Editing a nanobody against a KTSC domain-containing protein

The target is a KTSC domain-containing protein from Burkholderiales.

Target sequence: MPKTYAAPAAFSTKPYVAIPTTPVESHQVAAIGYDAERRTLEVTFTRSPGHIYQYPNVAPEVHTAFMAAESKGKYFGEHIKPLAFDKFPAPVAA

Starting nanobody, numbered sequentially rather than by an antibody scheme: EVQLVESGGGLVQPGGSLTLSCAASGSSISGLFMAWYRQAPGKKRELVAGITSGGGTRYMDSVKGRFTISRDNAKNSVYLQMNSLRAEDTAVYYCAAFDAGDVLSDHYWGQGTLVTVSS

Modelled complex:
Amino acid sequence: MPKTYAAPAAFSTKPYVAIPTTPVESHQVAAIGYDAERRTLEVTFTRSPGHIYQYPNVAPEVHTAFMAAESKGKYFGEHIKPLAFDKFPAPVAA
Amino acid sequence: EVQLVESGGGLVQPGGSLTLSCAASGSSISGLFMAWYRQAPGKKRELVAGITSGGGTRYMDSVKGRFTISRDNAKNSVYLQMNSLRAEDTAVYYCAAFDAGDVLSDHYWGQGTLVTVSS
């Protein structure tokens, strides 16, 4: 079943555990958050509103470097994009 | 679009070596980030090694010094030299490719090749 697209493009079946994010200045990256206890990075993107990406097993040094990067898009593509992630739909406001 | 086919997996004893190959077709890999991932039974798929379009490499900590990723754009191929193999390296190994400049583009995946390290 080799496809031209990455697995896992589908939404995760895991329960979503929210991580607060901060908006950032970037053409591609909308917001970044980090949960130090779970070592999990949350990223949202300008071109995919309503989709949330969580990257488990991310060292706090990587989050620090990501927040400090002059280009968030270039940092993400080189350092974060190769990593495993879980994708979630954004929660609907109650 | 690109199709990826891995080869070179097999049974090897601890301390042995294998070279995995990934042949790409359909499009050139020269502008793509190329990577090897692995998945052991009951575990999540994990990044083993990556190589940028410019040749910069990265490795997971447990394979640094033992594995070497390389690319040959003229042959449209990527390789993983695996030395000093250990039982914990047993997994299905997948070749992957993506455009690092487009944060939302999907990965392309191969079918995988099994590496078994057992005495």
């Amino acid at each position: 079943m080799p496809k031209t697209y990455a697995a896992p493009a589908a939404f995760s079946t895991k329960p979503y555990v929210a991580i607060p994010t901060t908006p950032v200045e970037s053409h591609q990256v909308a917001a970044i958050g980090y949960d130090a206890e779970r070592r999990t990075l949350e990223v949202t993107f300008t071109r995919s509103p309503g989709h949330i990406y969580q990257y488990p097993n991310v060292a706090p040094e990587v989050h620090t470097a990501f927040m400090a990067a002059e280009s968030k898009g270039k940092y993400f593509g080189e350092h974060i994009k190769p990593l495993a992630f879980d994708k979630f739909p954004a929660p609907v406001a109650a | 679009e690109v199709q990826l086919v891995e080869s070179g997996g097999g049974l090897v004893q601890p301390g042995g070596s294998l070279t995995l190959s990934c042949a790409a077709s359909g499009s050139s890999i020269s502008g793509l980030f190329m990577a090897w991932y692995r998945q052991a039974p009951g575990k999540k798929r994990e990044l083993v090694a990556g190589i940028t379009s410019g040749g910069g490499t990265r490795y997971m900590d447990s394979v640094k010094g033992r594995f070497t990723i390389s690319r040959d754009n003229a042959k449209n191929s990527v390789y993983l030299q695996m030395n000093s193999l250990r039982a914990e390296d047993t997994a299905v190994y997948y070749c992957a490719a993506f455009d690092a400049g487009d944060v939302l583009s999907d990965h392309y995946w191969g079918q995988g090749t099994l590496v078994t390290v057992s005495s």

All structures and outcomes here are computed predictions, and none has been tested in the laboratory.

Q: The starting nanobody is the first running best. What does Y108F, in its CDR3 loop, do to it?

A: The edit is computed to be strongly unfavorable. Y108 rests against the target's T4, whereas the mutant cannot be placed on the target with confidence. Phenylalanine keeps the ring and drops only the hydroxyl, which has no evident partner on the target, so the contacts do not explain so large a loss.

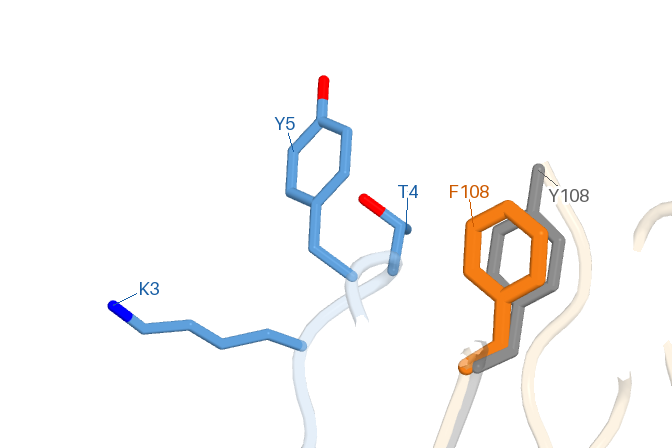
Y108F overlaid on the earlier pose, with the old side chain in gray, the new one in orange and target residues K3, T4 and Y5 in blue. Each close-up shows one of several predicted models, with close polar atoms joined by dashes; only those that persist from model to model count as bonds in the text.

Q: How does L104Q, also in CDR3, fare?

A: It too is computed to be highly unfavorable. L104 lies against the target's F45, R47, S48 and Y53, and with glutamine no reliable binding mode emerges. A patch lined with aromatic rings probably suits a greasy side chain better than an amide, which must give up water to be buried.

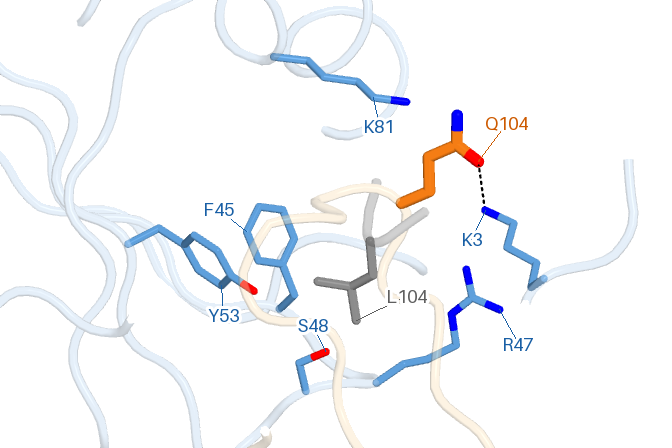
L104Q, with target residues including F45, R47, S48 and Y53.

Q: What is the effect of R58M in CDR2?

A: This mutant is computed to be strongly favorable and becomes the running best. R58 hydrogen bonds to the backbone of the target's H79, while methionine leans on the target's P82 instead. A flexible, nonpolar chain plausibly suits that proline ring better than a charged one. The gain comes even though the binder's D102 loses its salt bridge to target R47, and the binder's S105 loses a hydrogen bond to target K81.

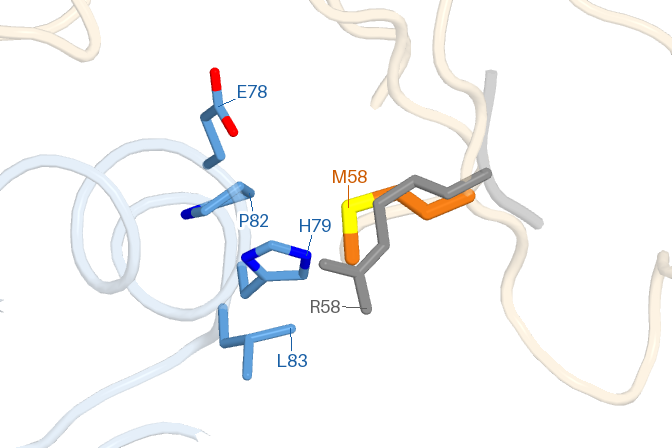
R58M beside the target's E78, H79, P82 and L83.

Q: With M58 carried forward, what follows from V103N in CDR3?

A: The result is computed to be very unfavorable. V103 nestles among the target's Q28, F45, G73 and F76, with backbone hydrogen bonds to target Q28 and K81. The mutant has no trustworthy pose. Asparagine is not much bigger than valine, so its polarity is the likelier problem in this largely nonpolar pocket.

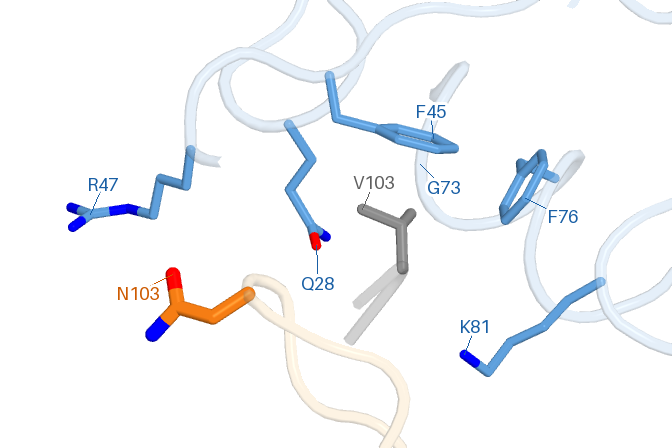
V103N overlaid on the earlier pose, among target residues including Q28, F45, G73 and F76.

Q: And V103L, at the same position?

A: Leucine is likewise computed to be strongly unfavorable. Valine's fit against the target's F45, G73 and F76 gives way to an uncertain placement of the whole binder. Since leucine is also hydrophobic, the pocket appears to select for size and shape as well, preferring a short side chain that branches near the backbone.

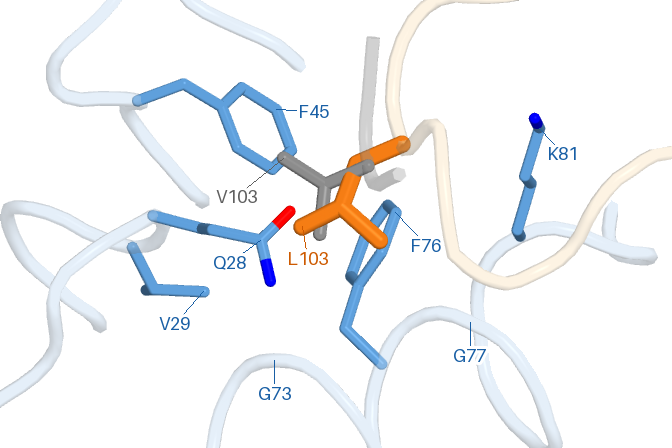
V103L, with target residues including Q28, V29, F45, G73 and F76.

Q: How does the CDR3 edit L104G compare with the running best?

A: It is computed to be far less favorable. In the running best, L104 covers the target's F45, R47 and S48. Glycine removes that side chain and loosens the loop, and no dependable complex is predicted. Together with L104Q, this suggests that the position needs nonpolar bulk.

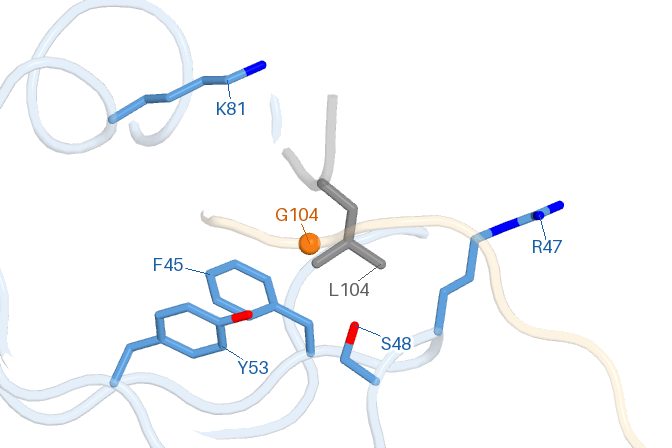
L104G near the target's F45, R47, S48, Y53 and K81.

Q: What happens with S105E, one step further along CDR3?

A: This edit is computed to be unfavorable by a wide margin. S105 makes a backbone hydrogen bond with the target's K81. Glutamate might be expected to pair with that lysine, yet the mutant finds no convincing pose. The longer side chain may not fit here, and a nearby opposite charge helps only if the geometry allows pairing.

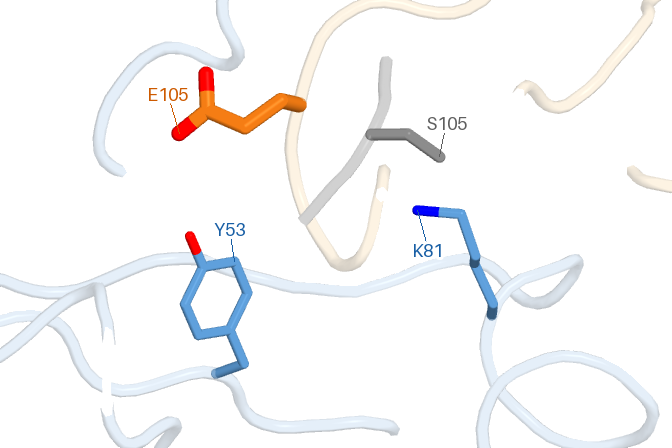
S105E overlaid on the earlier pose, with the target's Y53 and K81.

Q: What does H107F, in CDR3, do?

A: It is computed to be favorable, and it joins R58M in the running best. H107 only grazes the target's Y5, A6 and K81, whereas phenylalanine settles against K81. The binder's S105 also regains its lost hydrogen bond to that lysine. Lysine has a long hydrocarbon stem beneath its charge, and a larger, less polar ring probably covers that stem better.

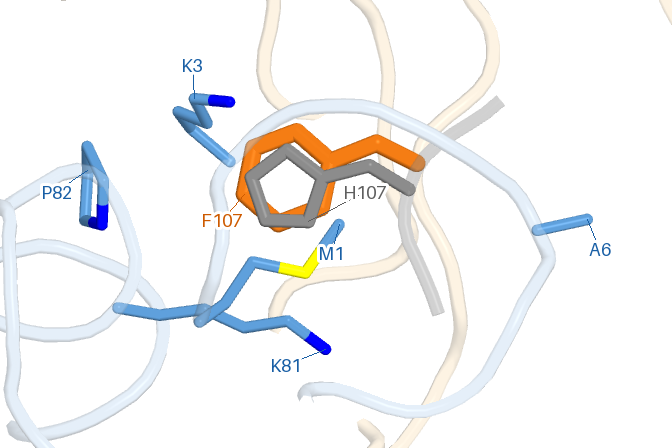
H107F, with target residues including A6, K81 and P82.

Q: On the design carrying M58 and F107, how does S105P in CDR3 fare?

A: Proline here is computed to be strongly unfavorable. Serine hydrogen bonds with the target's K81 through backbone and side chain, but proline merely brushes it. Backbone bonding to K81 shifts from the binder's V103 to its D99 and L104, and L104 comes away from the target's F45 and S48. Proline's rigid ring seems to reshape the loop at a cost that the new bonds do not repay.

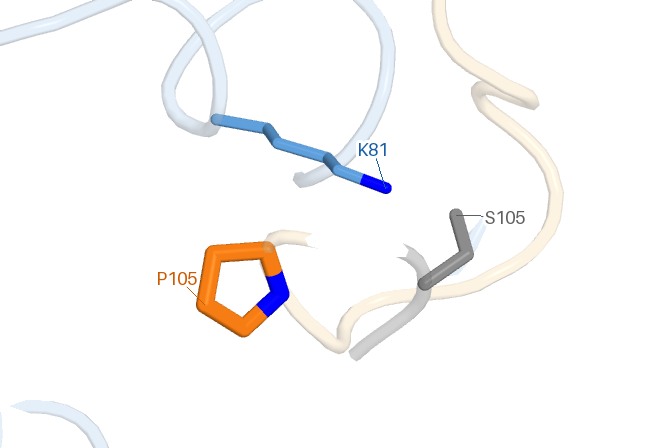
S105P and the target's K81, with the earlier binder overlaid on the new pose.

Q: What about D102P, elsewhere in CDR3?

A: The mutant is computed to be very unfavorable. In the running best, D102 again forms a salt bridge with the target's R47, along with a backbone hydrogen bond to target K81. With proline, the binder cannot be positioned reliably. Proline removes the charge, lacks a backbone NH and restricts the loop's shape, and this mutant alone cannot separate those effects.

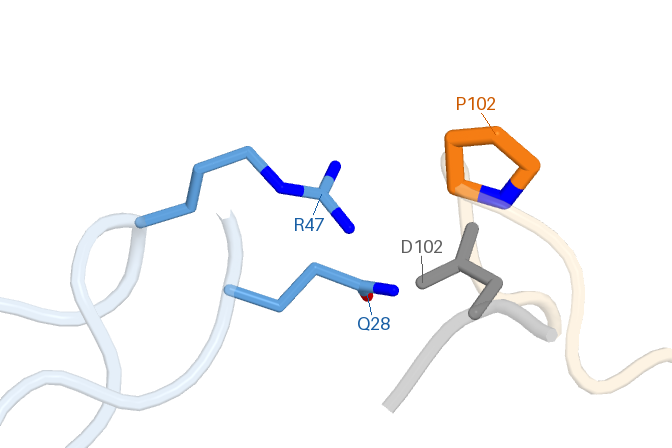
D102P overlaid on the earlier pose, beside the target's Q28 and R47.

Q: How does the design respond to S28T in the binder's CDR1?

A: The edit is computed to be roughly neutral and is not kept. Neither serine nor threonine makes lasting contact with the target here, so an extra methyl group presumably has little to act on.

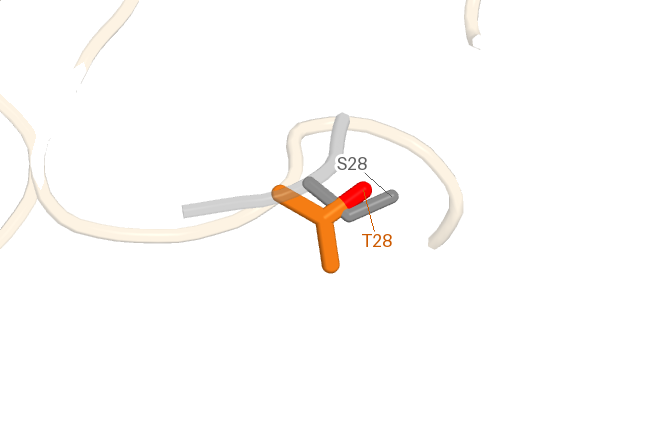
S28T on the binder, with no target residue near enough to draw.

Q: What is the outcome of D99P in CDR3?

A: It is computed to be unfavorable. Aspartate and proline both only skim the target's K81, and the binder's M58 even gains contact with target H79. The contacts therefore do not explain the decline, although proline may strain the loop.

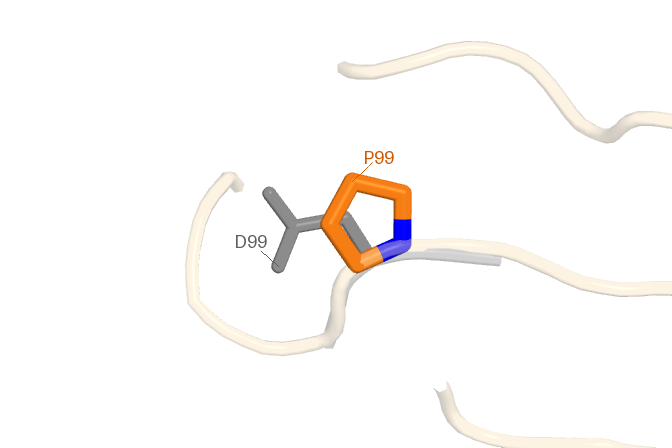
D99P on the binder, with no target residue within drawing range.

Q: And A100K, at the neighboring CDR3 position?

A: Lysine is computed to be highly unfavorable. A100 sits against G77 in a target helix. Lysine keeps that contact and reaches the target's E78, but forms no salt bridge with it. Meanwhile the binder's V103 loses its backbone hydrogen bond to target K81, and the binder's D106 leaves target A6. Making room for the long side chain probably displaces the loop.

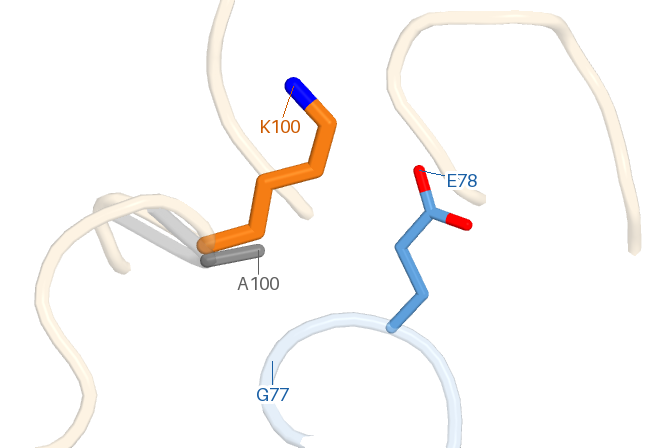
A100K beside the target's G77 and E78.

Q: What does F98N, near the start of CDR3, do?

A: This edit is computed to be strongly unfavorable. F98 spans the target's K81 and P82. Asparagine still touches K81 and adds a hydrogen bond to it, but contact with P82 disappears, as does the backbone bond between the binder's V103 and target K81. The polar contact seems a poor exchange for a broad ring.

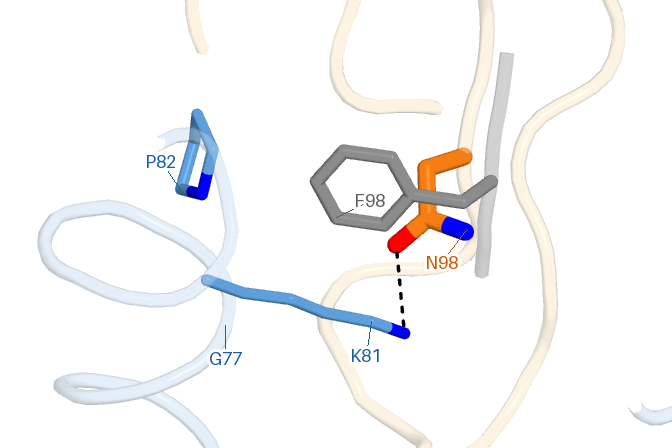
F98N with the target's G77, K81 and P82.

Q: How does D102E in CDR3 compare with the running best?

A: It is computed to be about equally favorable, and aspartate stays. Glutamate keeps the backbone hydrogen bond to the target's K81 but gives up the salt bridge with target R47, while the binder's D106 loses touch with target A6. The salt bridge thus looks dispensable, which suggests that D102P suffers mainly from its effect on the backbone.

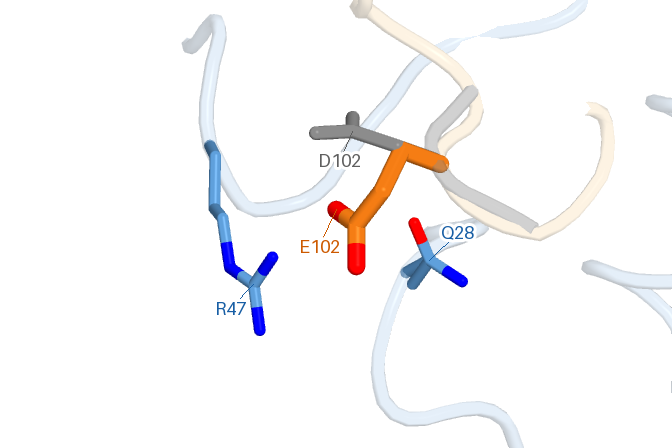
D102E next to the target's Q28 and R47.

Q: What follows from F33I in CDR1?

A: The change is computed to be very unfavorable. F33 contacts the target's E78 and P82, whereas isoleucine reaches only E78. The backbone bond from the binder's V103 to target K81 is lost as well. Being hydrophobic is apparently not enough without the ring's reach to P82.

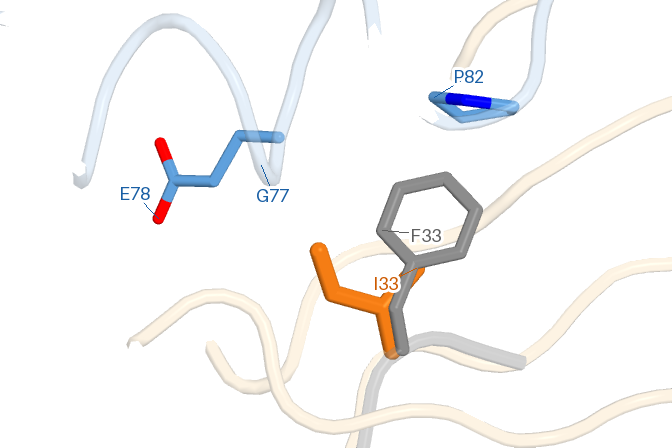
F33I near the target's G77, E78 and P82.

Q: How does F98L in CDR3 fare?

A: Leucine is computed to be far less favorable than phenylalanine. Like asparagine, it holds on to the target's K81 but not P82, and the binder's V103 again loses its backbone bond to K81. Polar and nonpolar replacements give the same pattern, which points to the ring's size and flat shape as the important features.

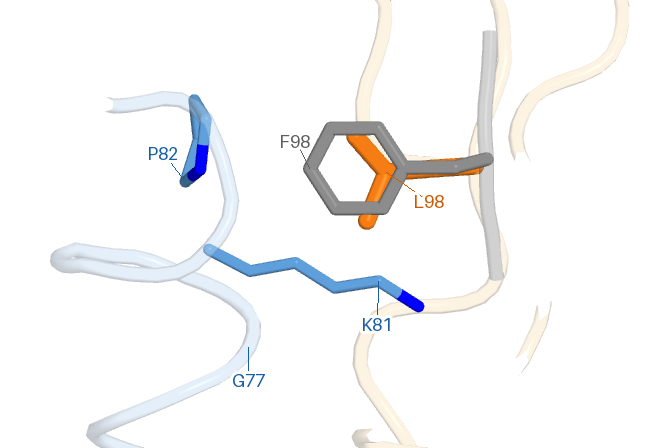
F98L with the target's G77, K81 and P82.

Q: What is the effect of S105N in CDR3?

A: The mutant is computed to be unfavorable, though less so than S105P. Asparagine retains the backbone hydrogen bond with the target's K81 but loses the one made by serine's side chain. Glutamate, proline and asparagine all fall short here, so a small hydroxyl seems best suited to meet that lysine.

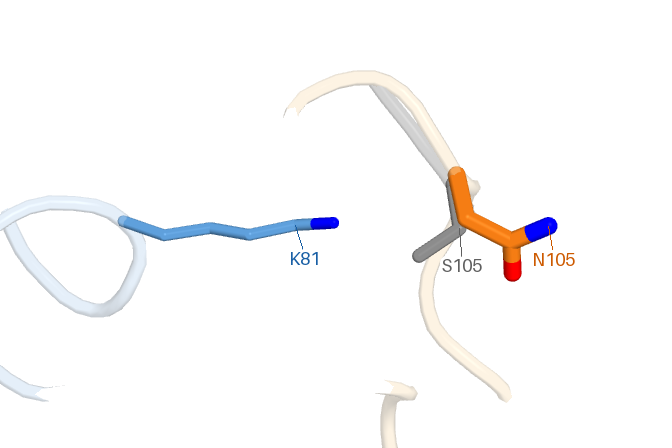
S105N beside the target's K81.

The best design overall carries R58M and H107F. It is computed to be far more favorable than the start, with a confidently predicted interface.

Final sequence: EVQLVESGGGLVQPGGSLTLSCAASGSSISGLFMAWYRQAPGKKRELVAGITSGGGTMYMDSVKGRFTISRDNAKNSVYLQMNSLRAEDTAVYYCAAFDAGDVLSDFYWGQGTLVTVSS

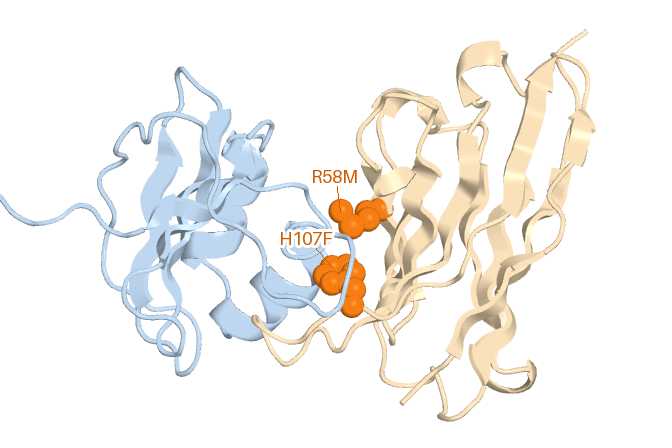
The final complex, with the target in pale blue, the binder in pale orange and the side chains from R58M and H107F as orange spheres.

The predictions favor a binder that surrounds the target's K81 and P82. On the binder, F33 and F98 supply rings that reach P82, framework residues Y37 and L47 also engage it, and F107 and the small hydroxyl of S105 meet K81. Methionine is preferred to arginine at binder position 58, although its contact with P82 does not persist in the final design.

They also favor a compact valine at binder position 103, in the pocket by the target's F45, G73 and F76, and nonpolar leucine at 104, against target F45, R47 and S48. Binder position 100 does better with a small side chain, 102 accepts either acidic residue, and 108 prefers tyrosine to phenylalanine for unclear reasons. The predictions argue against prolines at 99, 102 and 105, polar residues at 103 and 104, smaller substitutes for the rings at 33 and 98, and long charged side chains at 100 and 105, even with an opposite charge close by on the target.